Biochemist: The target is an ABM domain-containing protein from Sphingomonas: MTDTPTILIYAKYHIQPGDVEAFRDVALRMAHAARLRDGCVFLDVTEEVGAAGTFRLIEAWRDQAALSAHLSTPDFQSVFEEAGKLGIIDRQADAYSISGRATLDMPS

The starting design is a 77-residue minibinder: SDFEGFDENNPDDLVVMLYIAAMQNPGEDMEEFREIMREFPEKGPDDPEVMEKMQELFPRLMEKMESNPEYRARMRQ

Predicted starting complex, target first:
């Protein structure tokens, strides 16, 4: 059974060219850490096609308490600290409170 | 408010707001956020002392975030 998210975090990062490989590794480890937590609906790491060094981390949580539990873990804190040492040129982060979910169950 | 739907007097909402703000403000305030998060396993975000620390930190992070030219440009859209 898949949890229904109530919170979505959208983060976008533009990374200094020399740190792109390191950031890719950090981002994947953050996704792994989050996916182990109860209440993580998903965390997707993407790179923008045609724009090297632009990453998005899109995470969905059942509730704020689940997110708070994740933020308190040594795994998250270690990865978050590593990310903070990298050359991040620009970043954007937004939180959305989700009031509803609809799933399209149609053939593609 | 940049955080419509989030209540800074609600501990769980404040954690989300701090998380978003910390992701946008690298440096010493990031370390203060991490120190607060390290208290969660023992005390939780609704502990009065932890809550007070978050409530003191959040306005400072918001002020720095709002003074960032790139953030201000994005928010005008």
């Amino acid at each position: 059974m898949t949890d229904t998210p109530t919170i979505l975090i959208y983060a976008k990062y533009h990374i200094q060219p020399g740190d792109v490989e390191a950031f890719r590794d950090v981002a994947l480890r953050m996704a792994h850490a989050a996916r182990l937590r109860d209440g993580c609906v998903f965390l997707d790491v993407t790179e923008e096609v045609g724009a090297a060094g632009t990453f998005r981390l899109i995470e969905a949580w059942r509730d704020q308490a689940a997110l708070s539990a994740h933020l308190s873990t040594p795994d998250f804190q270690s990865v978050f600290e590593e990310a903070g040492k990298l050359g991040i040129i620009d970043r954007q982060a937004d939180a959305y409170s989700i009031s509803g979910r609809a799933t399209l169950d149609m053939p593609s | 408010s940049d955080f419509e739907g989030f209540d800074e007097n609600n501990p769980d909402d404040l954690v989300v707001m701090l998380y978003i703000a910390a992701m946008q403000n690298p440096g010493e305030d990031m370390e203060e956020f991490r120190e607060i998060m390290r208290e969660f396993p023992e005390k939780g975000p609704d502990d009065p002392e932890v809550m007070e620390k978050m409530q003191e930190l959040f306005p400072r992070l918001m002020e720095k975030m709002e003074s960032n030219p790139e953030y201000r440009a994005r928010m005008r859209q």

Where do they meet?

Structural biologist: The binder's first helix lies across the target's strands and helices, reaching nonpolar I9, L67, L71, F76 and A93. Its second helix follows target residues L71 to E81, and its fourth approaches D90 and Q92. All structures and binding effects here are computed, not measured.

Biochemist: Binder Y19 touches target I9, L67, L71 and F76 and hydrogen-bonds to E59. Binder Q24 bonds to target A93's backbone, and R34 rests against target F80 and E81. Is Y19I+Q24L+R34H favourable?

Structural biologist: No, it is predicted to be strongly unfavourable against the parent, our running best design. No reliable binding arrangement emerges. Losing the tyrosine may matter, but this trial cannot separate the substitutions.

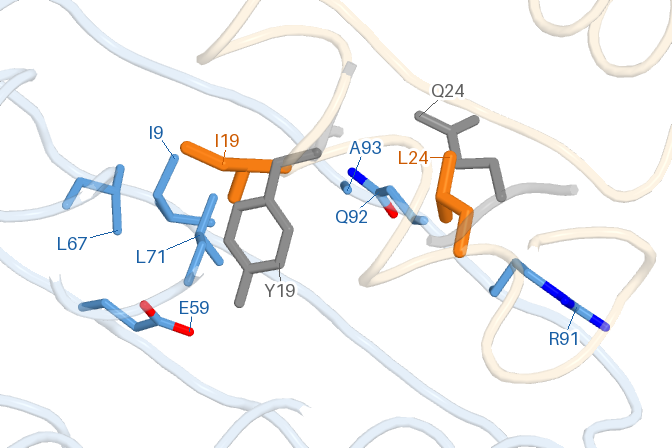
Y19I and Q24L near target I9, E59 and A93, with old side chains gray, new ones orange and target residues blue. These views use one predicted model apiece and draw its polar contacts as dashes; the text counts only contacts that most of the models share.

Biochemist: Binder M37 touches target L71, and R74 touches target Q92. What does Y19N+M37F+R74K do to the complex?

Structural biologist: It greatly weakens the modelled complex, leaving the binder's placement uncertain. Asparagine probably cannot fill the tyrosine's space, though the other substitutions may contribute.

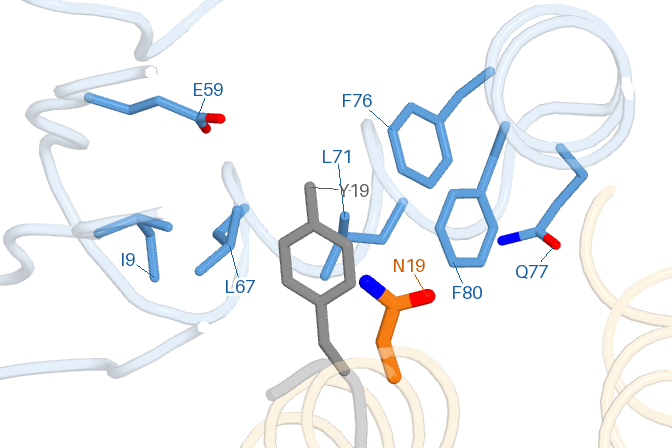
Y19N among target I9, E59, L71 and F76.

Biochemist: Binder D12, in the first helix, lies against target Q64. How would you classify D12L?

Structural biologist: As affinity-reducing in the prediction. Its contacts are unresolved, but leucine may suit this polar neighbour less than aspartate does.

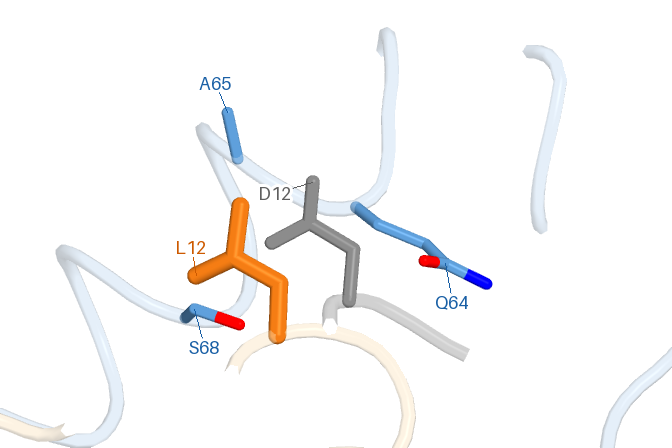
D12L beside target Q64, A65 and S68.

Biochemist: Binder F40, in the second helix, touches target S72. Would F40S make the complex more or less stable?

Structural biologist: About equally stable, as modelled. Serine hydrogen-bonds to S72, perhaps compensating for the lost ring. The parent stays.

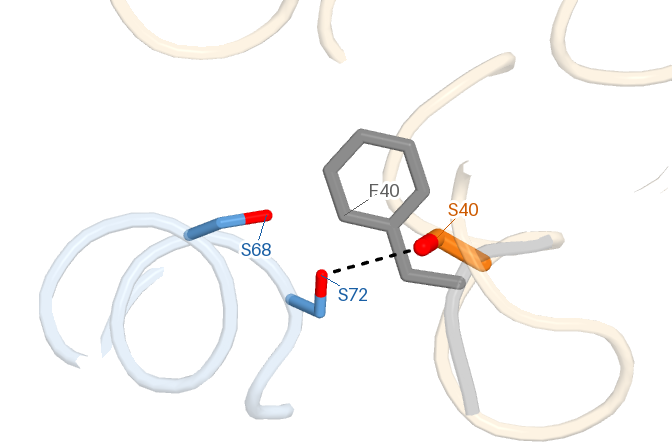
F40S beside target S68 and S72.

Biochemist: Binder V15 touches target S68, while binder S1 and L18 make no consistent target contact. Does S1D+V15A+L18A improve binding, or is it a liability?

Structural biologist: It's a predicted liability, with no dependable placement. Trimming side chains might loosen packing around the first helix, but no substitution is isolated.

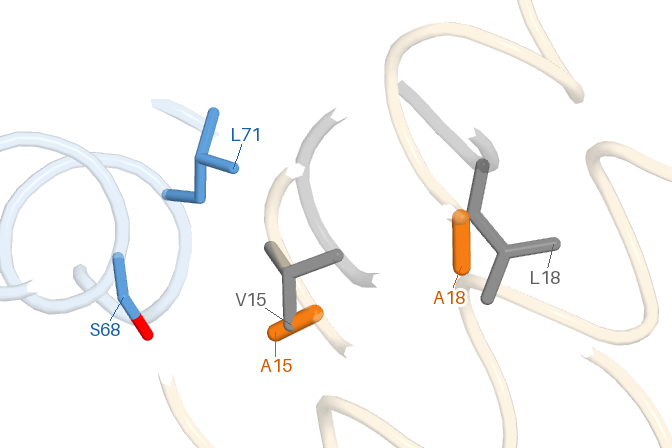
V15A and L18A with target S68 and L71.

Biochemist: Back to the binder tyrosine that bonds to target E59. Might Y19R bind better or more poorly?

Structural biologist: Far poorer binding is expected, and no clear arrangement emerges. Arginine could in principle pair with E59, but its charge probably sits badly among the surrounding nonpolar residues.

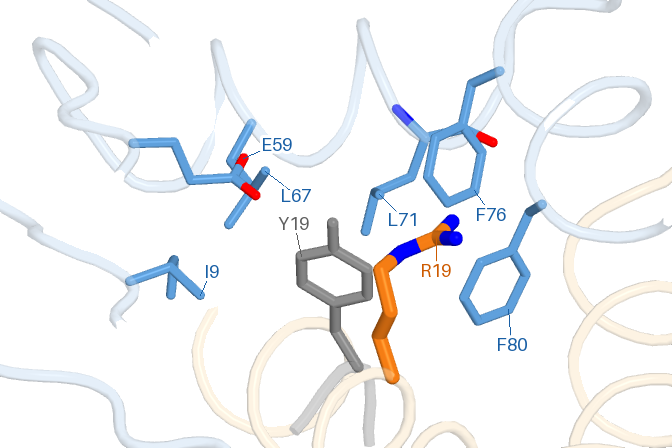
Y19R laid onto the parent's pose, amid target I9, E59, L67 and F76.

Biochemist: Is F40Y, at the binder ring touching target S72, a favourable change?

Structural biologist: It is predicted to be neutral and isn't kept. Tyrosine rests against target S68 instead. With serine also tolerated, this position seems undemanding.

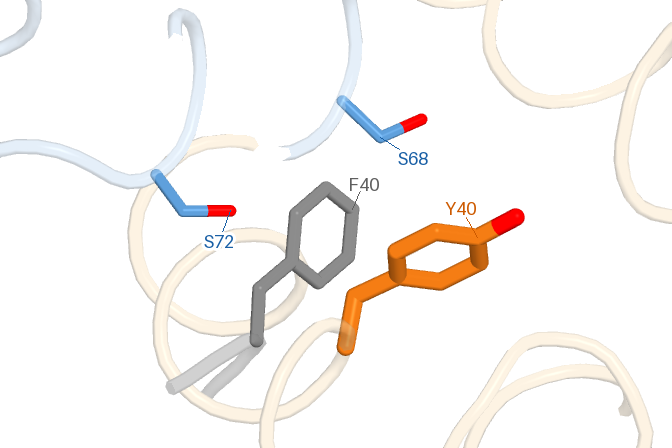
F40Y near target S68 and S72.

Biochemist: Binder I20 sits against target strand residues I9, A93, D94 and A95. What does I20K do to the complex's strength?

Structural biologist: It sharply weakens the computed complex, with no trustworthy placement. Lysine likely puts a charge where nonpolar packing is needed.

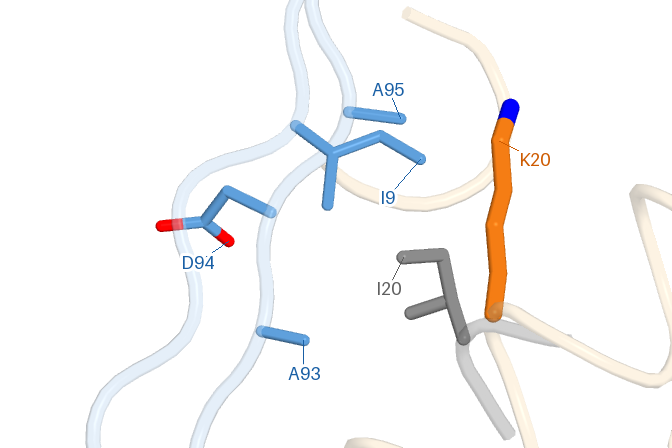
I20K facing target I9, A93, D94 and A95.

Biochemist: How would you classify V15E, at the binder valine against target S68?

Structural biologist: As affinity-reducing, by prediction. Glutamate hydrogen-bonds to target Q64 and S68, while binder F6 loses target I7 and F40 loses target S72. The new bonds may not repay the cost of stripping water from a carboxylate.

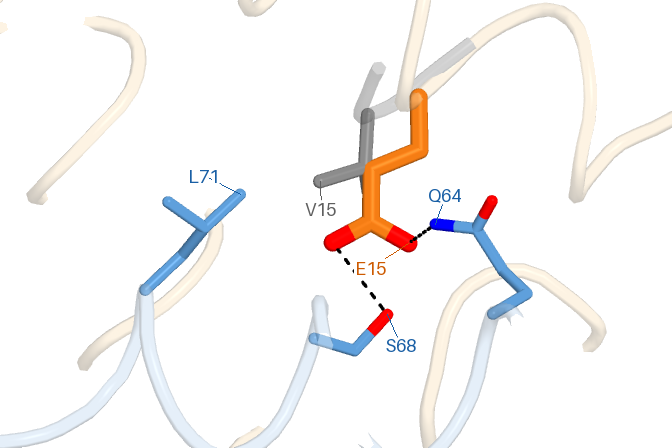
V15E alongside target Q64, S68 and L71.

Biochemist: Binder D13 hydrogen-bonds to target Q64. With D13E, is the complex more or less stable?

Structural biologist: Predicted stability is about the same, so the parent stays. The longer side chain only grazes Q64, suggesting that this bond contributes little.

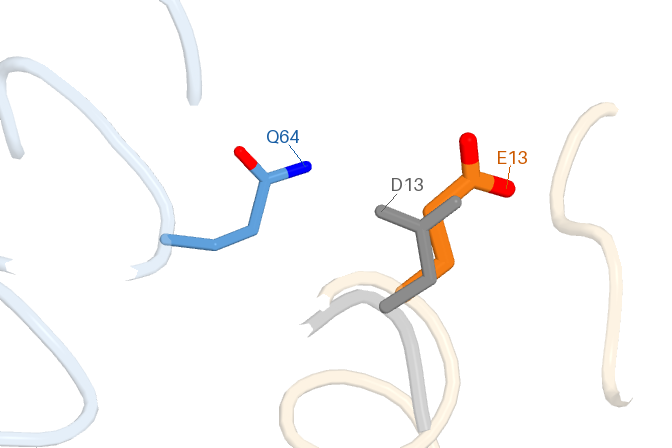
D13E next to target Q64.

Biochemist: Y19R+E31K+R34Y changes the binder's contacts around target E59 and F80, plus binder E31, which has no regular target partner. Improvement or liability?

Structural biologist: A severe predicted liability, with unresolved contacts. Y19R alone could account for that, so we learn little about its companions.

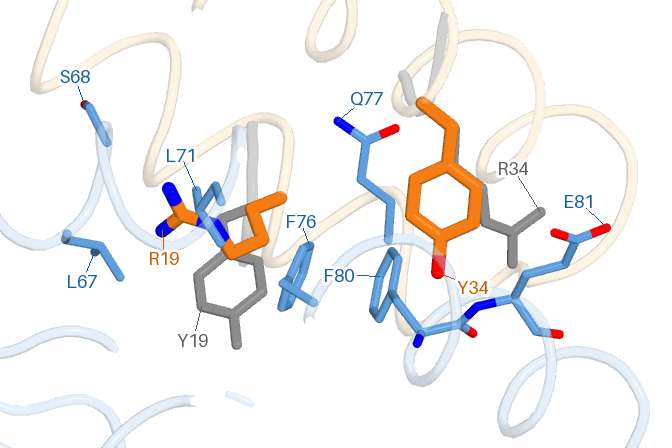
Y19R and R34Y laid onto the parent's pose, near target L71, F76, F80 and E81.

Biochemist: Binder I20 meets the target's strands, M30 its F80, and F40 its S72. Might I20G+M30W+F40S bind better or more poorly?

Structural biologist: Poorer binding is expected. The binder shifts: glycine loses the strands, as does binder F6, while tryptophan keeps F80 and serine just brushes S72. Since F40S alone is neutral, I suspect the missing isoleucine, without excluding M30W.

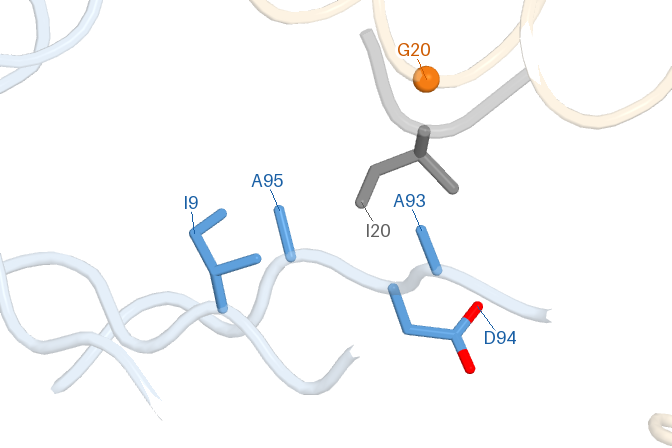
I20G opposite target I9, A93 and A95.

Biochemist: Binder R34, in the second helix, lies against target F80 and E81. Is R34N favourable?

Structural biologist: Yes, strongly favourable in the prediction, and this becomes the parent. Asparagine hydrogen-bonds to target E81 and Q77's backbone, while its own backbone bonds to Q77. The short amide seems to fit this helix more closely. Elsewhere, binder A22 gains target F80, though Q24 loses its bond to target A93.

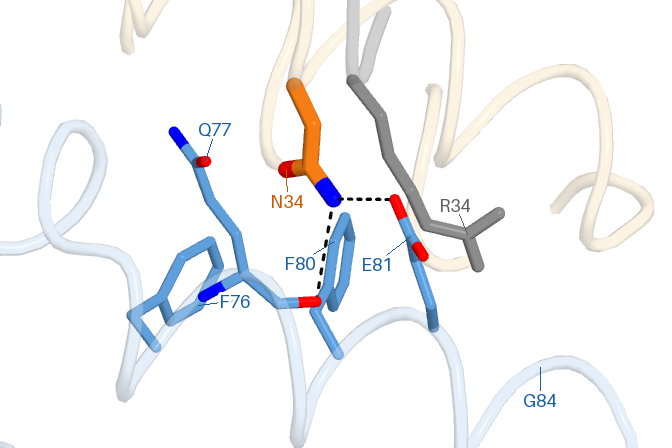
R34N beside target Q77, F80 and E81.

Biochemist: In this parent, binder F33 touches target L71 and F80. What does F33D do to the complex?

Structural biologist: It is expected to weaken it greatly, and the placement becomes uncertain. Aspartate probably leaves a gap and an unpaired charge against those hydrophobic residues.

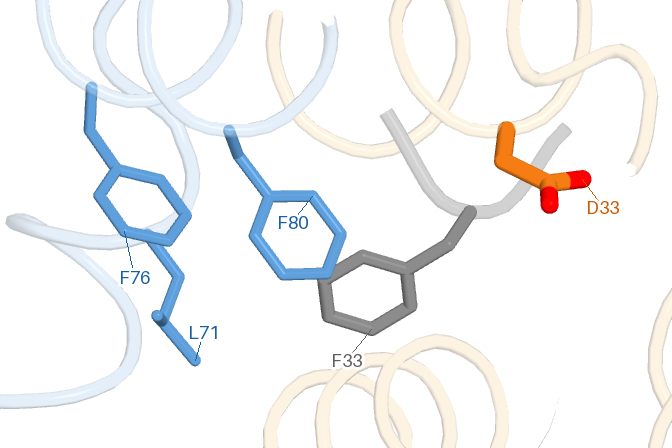
F33D facing target L71, F76 and F80.

Biochemist: Binder M30 touches target F80 and G84, P41 touches target S72, and E70 sits by the like-charged target D90. How would you classify M30I+P41D+E70K?

Structural biologist: As affinity-enhancing in the model, and all are carried forward. Isoleucine meets target F80 and E81, aspartate retains S72, and lysine hydrogen-bonds to target I89's backbone. Relieving repulsion near D90 is a plausible reason, but the gain belongs to the combination.

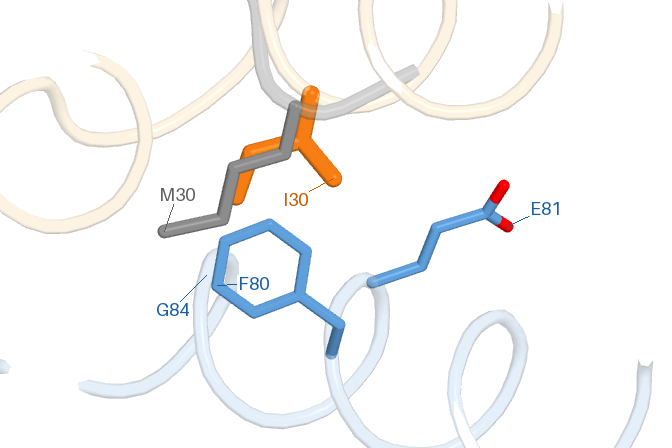
M30I near target F80, E81 and G84.

Biochemist: Binder D12 touches target Q64, I20 meets target A93 and A95, and R38 hydrogen-bonds to target Q77. Would D12Y+I20Y+R38Y make the complex more or less stable?

Structural biologist: Much less stable, as computed. Y12 touches target Q64 and A65, and Y20 bonds to target A93's backbone, but Y38 scarcely reaches Q77. The binder shifts, and its Y19 loses target I9 and E59. The added bulk may pry that anchor loose.

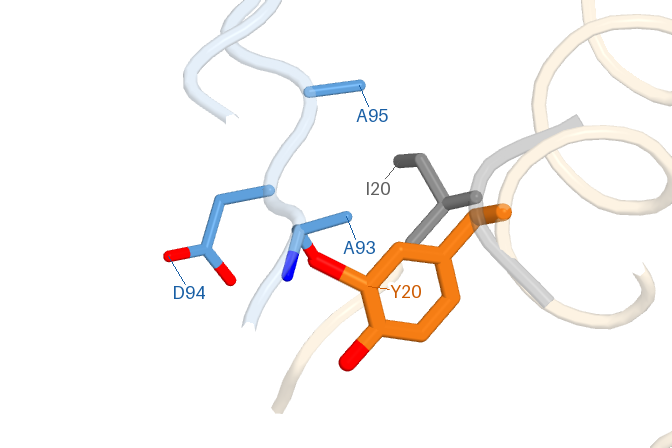
I20Y against target A93, D94 and A95.

Biochemist: Which design comes out best?

Structural biologist: M30I+R34N+P41D+E70K, predicted to bind far better than the start: SDFEGFDENNPDDLVVMLYIAAMQNPGEDIEEFNEIMREFDEKGPDDPEVMEKMQELFPRLMEKMESNPKYRARMRQ

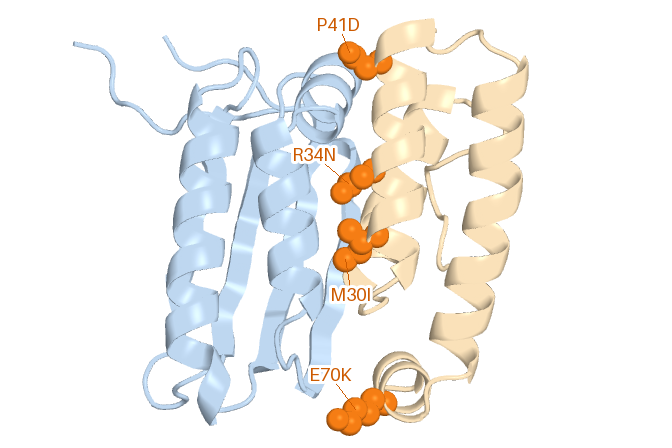
The final complex, target pale blue and binder pale orange, with side chains that differ from the start as orange spheres.

Biochemist: What does this target want from a binder?

Structural biologist: The predictions favour a fitted nonpolar core. On the binder, that means tyrosine at 19, filling the hydrophobic patch while bonding to target E59, isoleucine at 20 against the strands, and phenylalanine at 33 against target F80. Beside that core, asparagine at 34, bonding to target Q77 and E81, gives the clearest single gain. Binder I30, D41 and K70 are favoured together, while positions 13 and 40 tolerate the substitutions tried.

They disfavour charge at binder positions 19, 20 and 33, leucine at 12 and glutamate at 15. Removing or enlarging the side chain at 20 also looks risky, although that evidence comes from combined substitutions.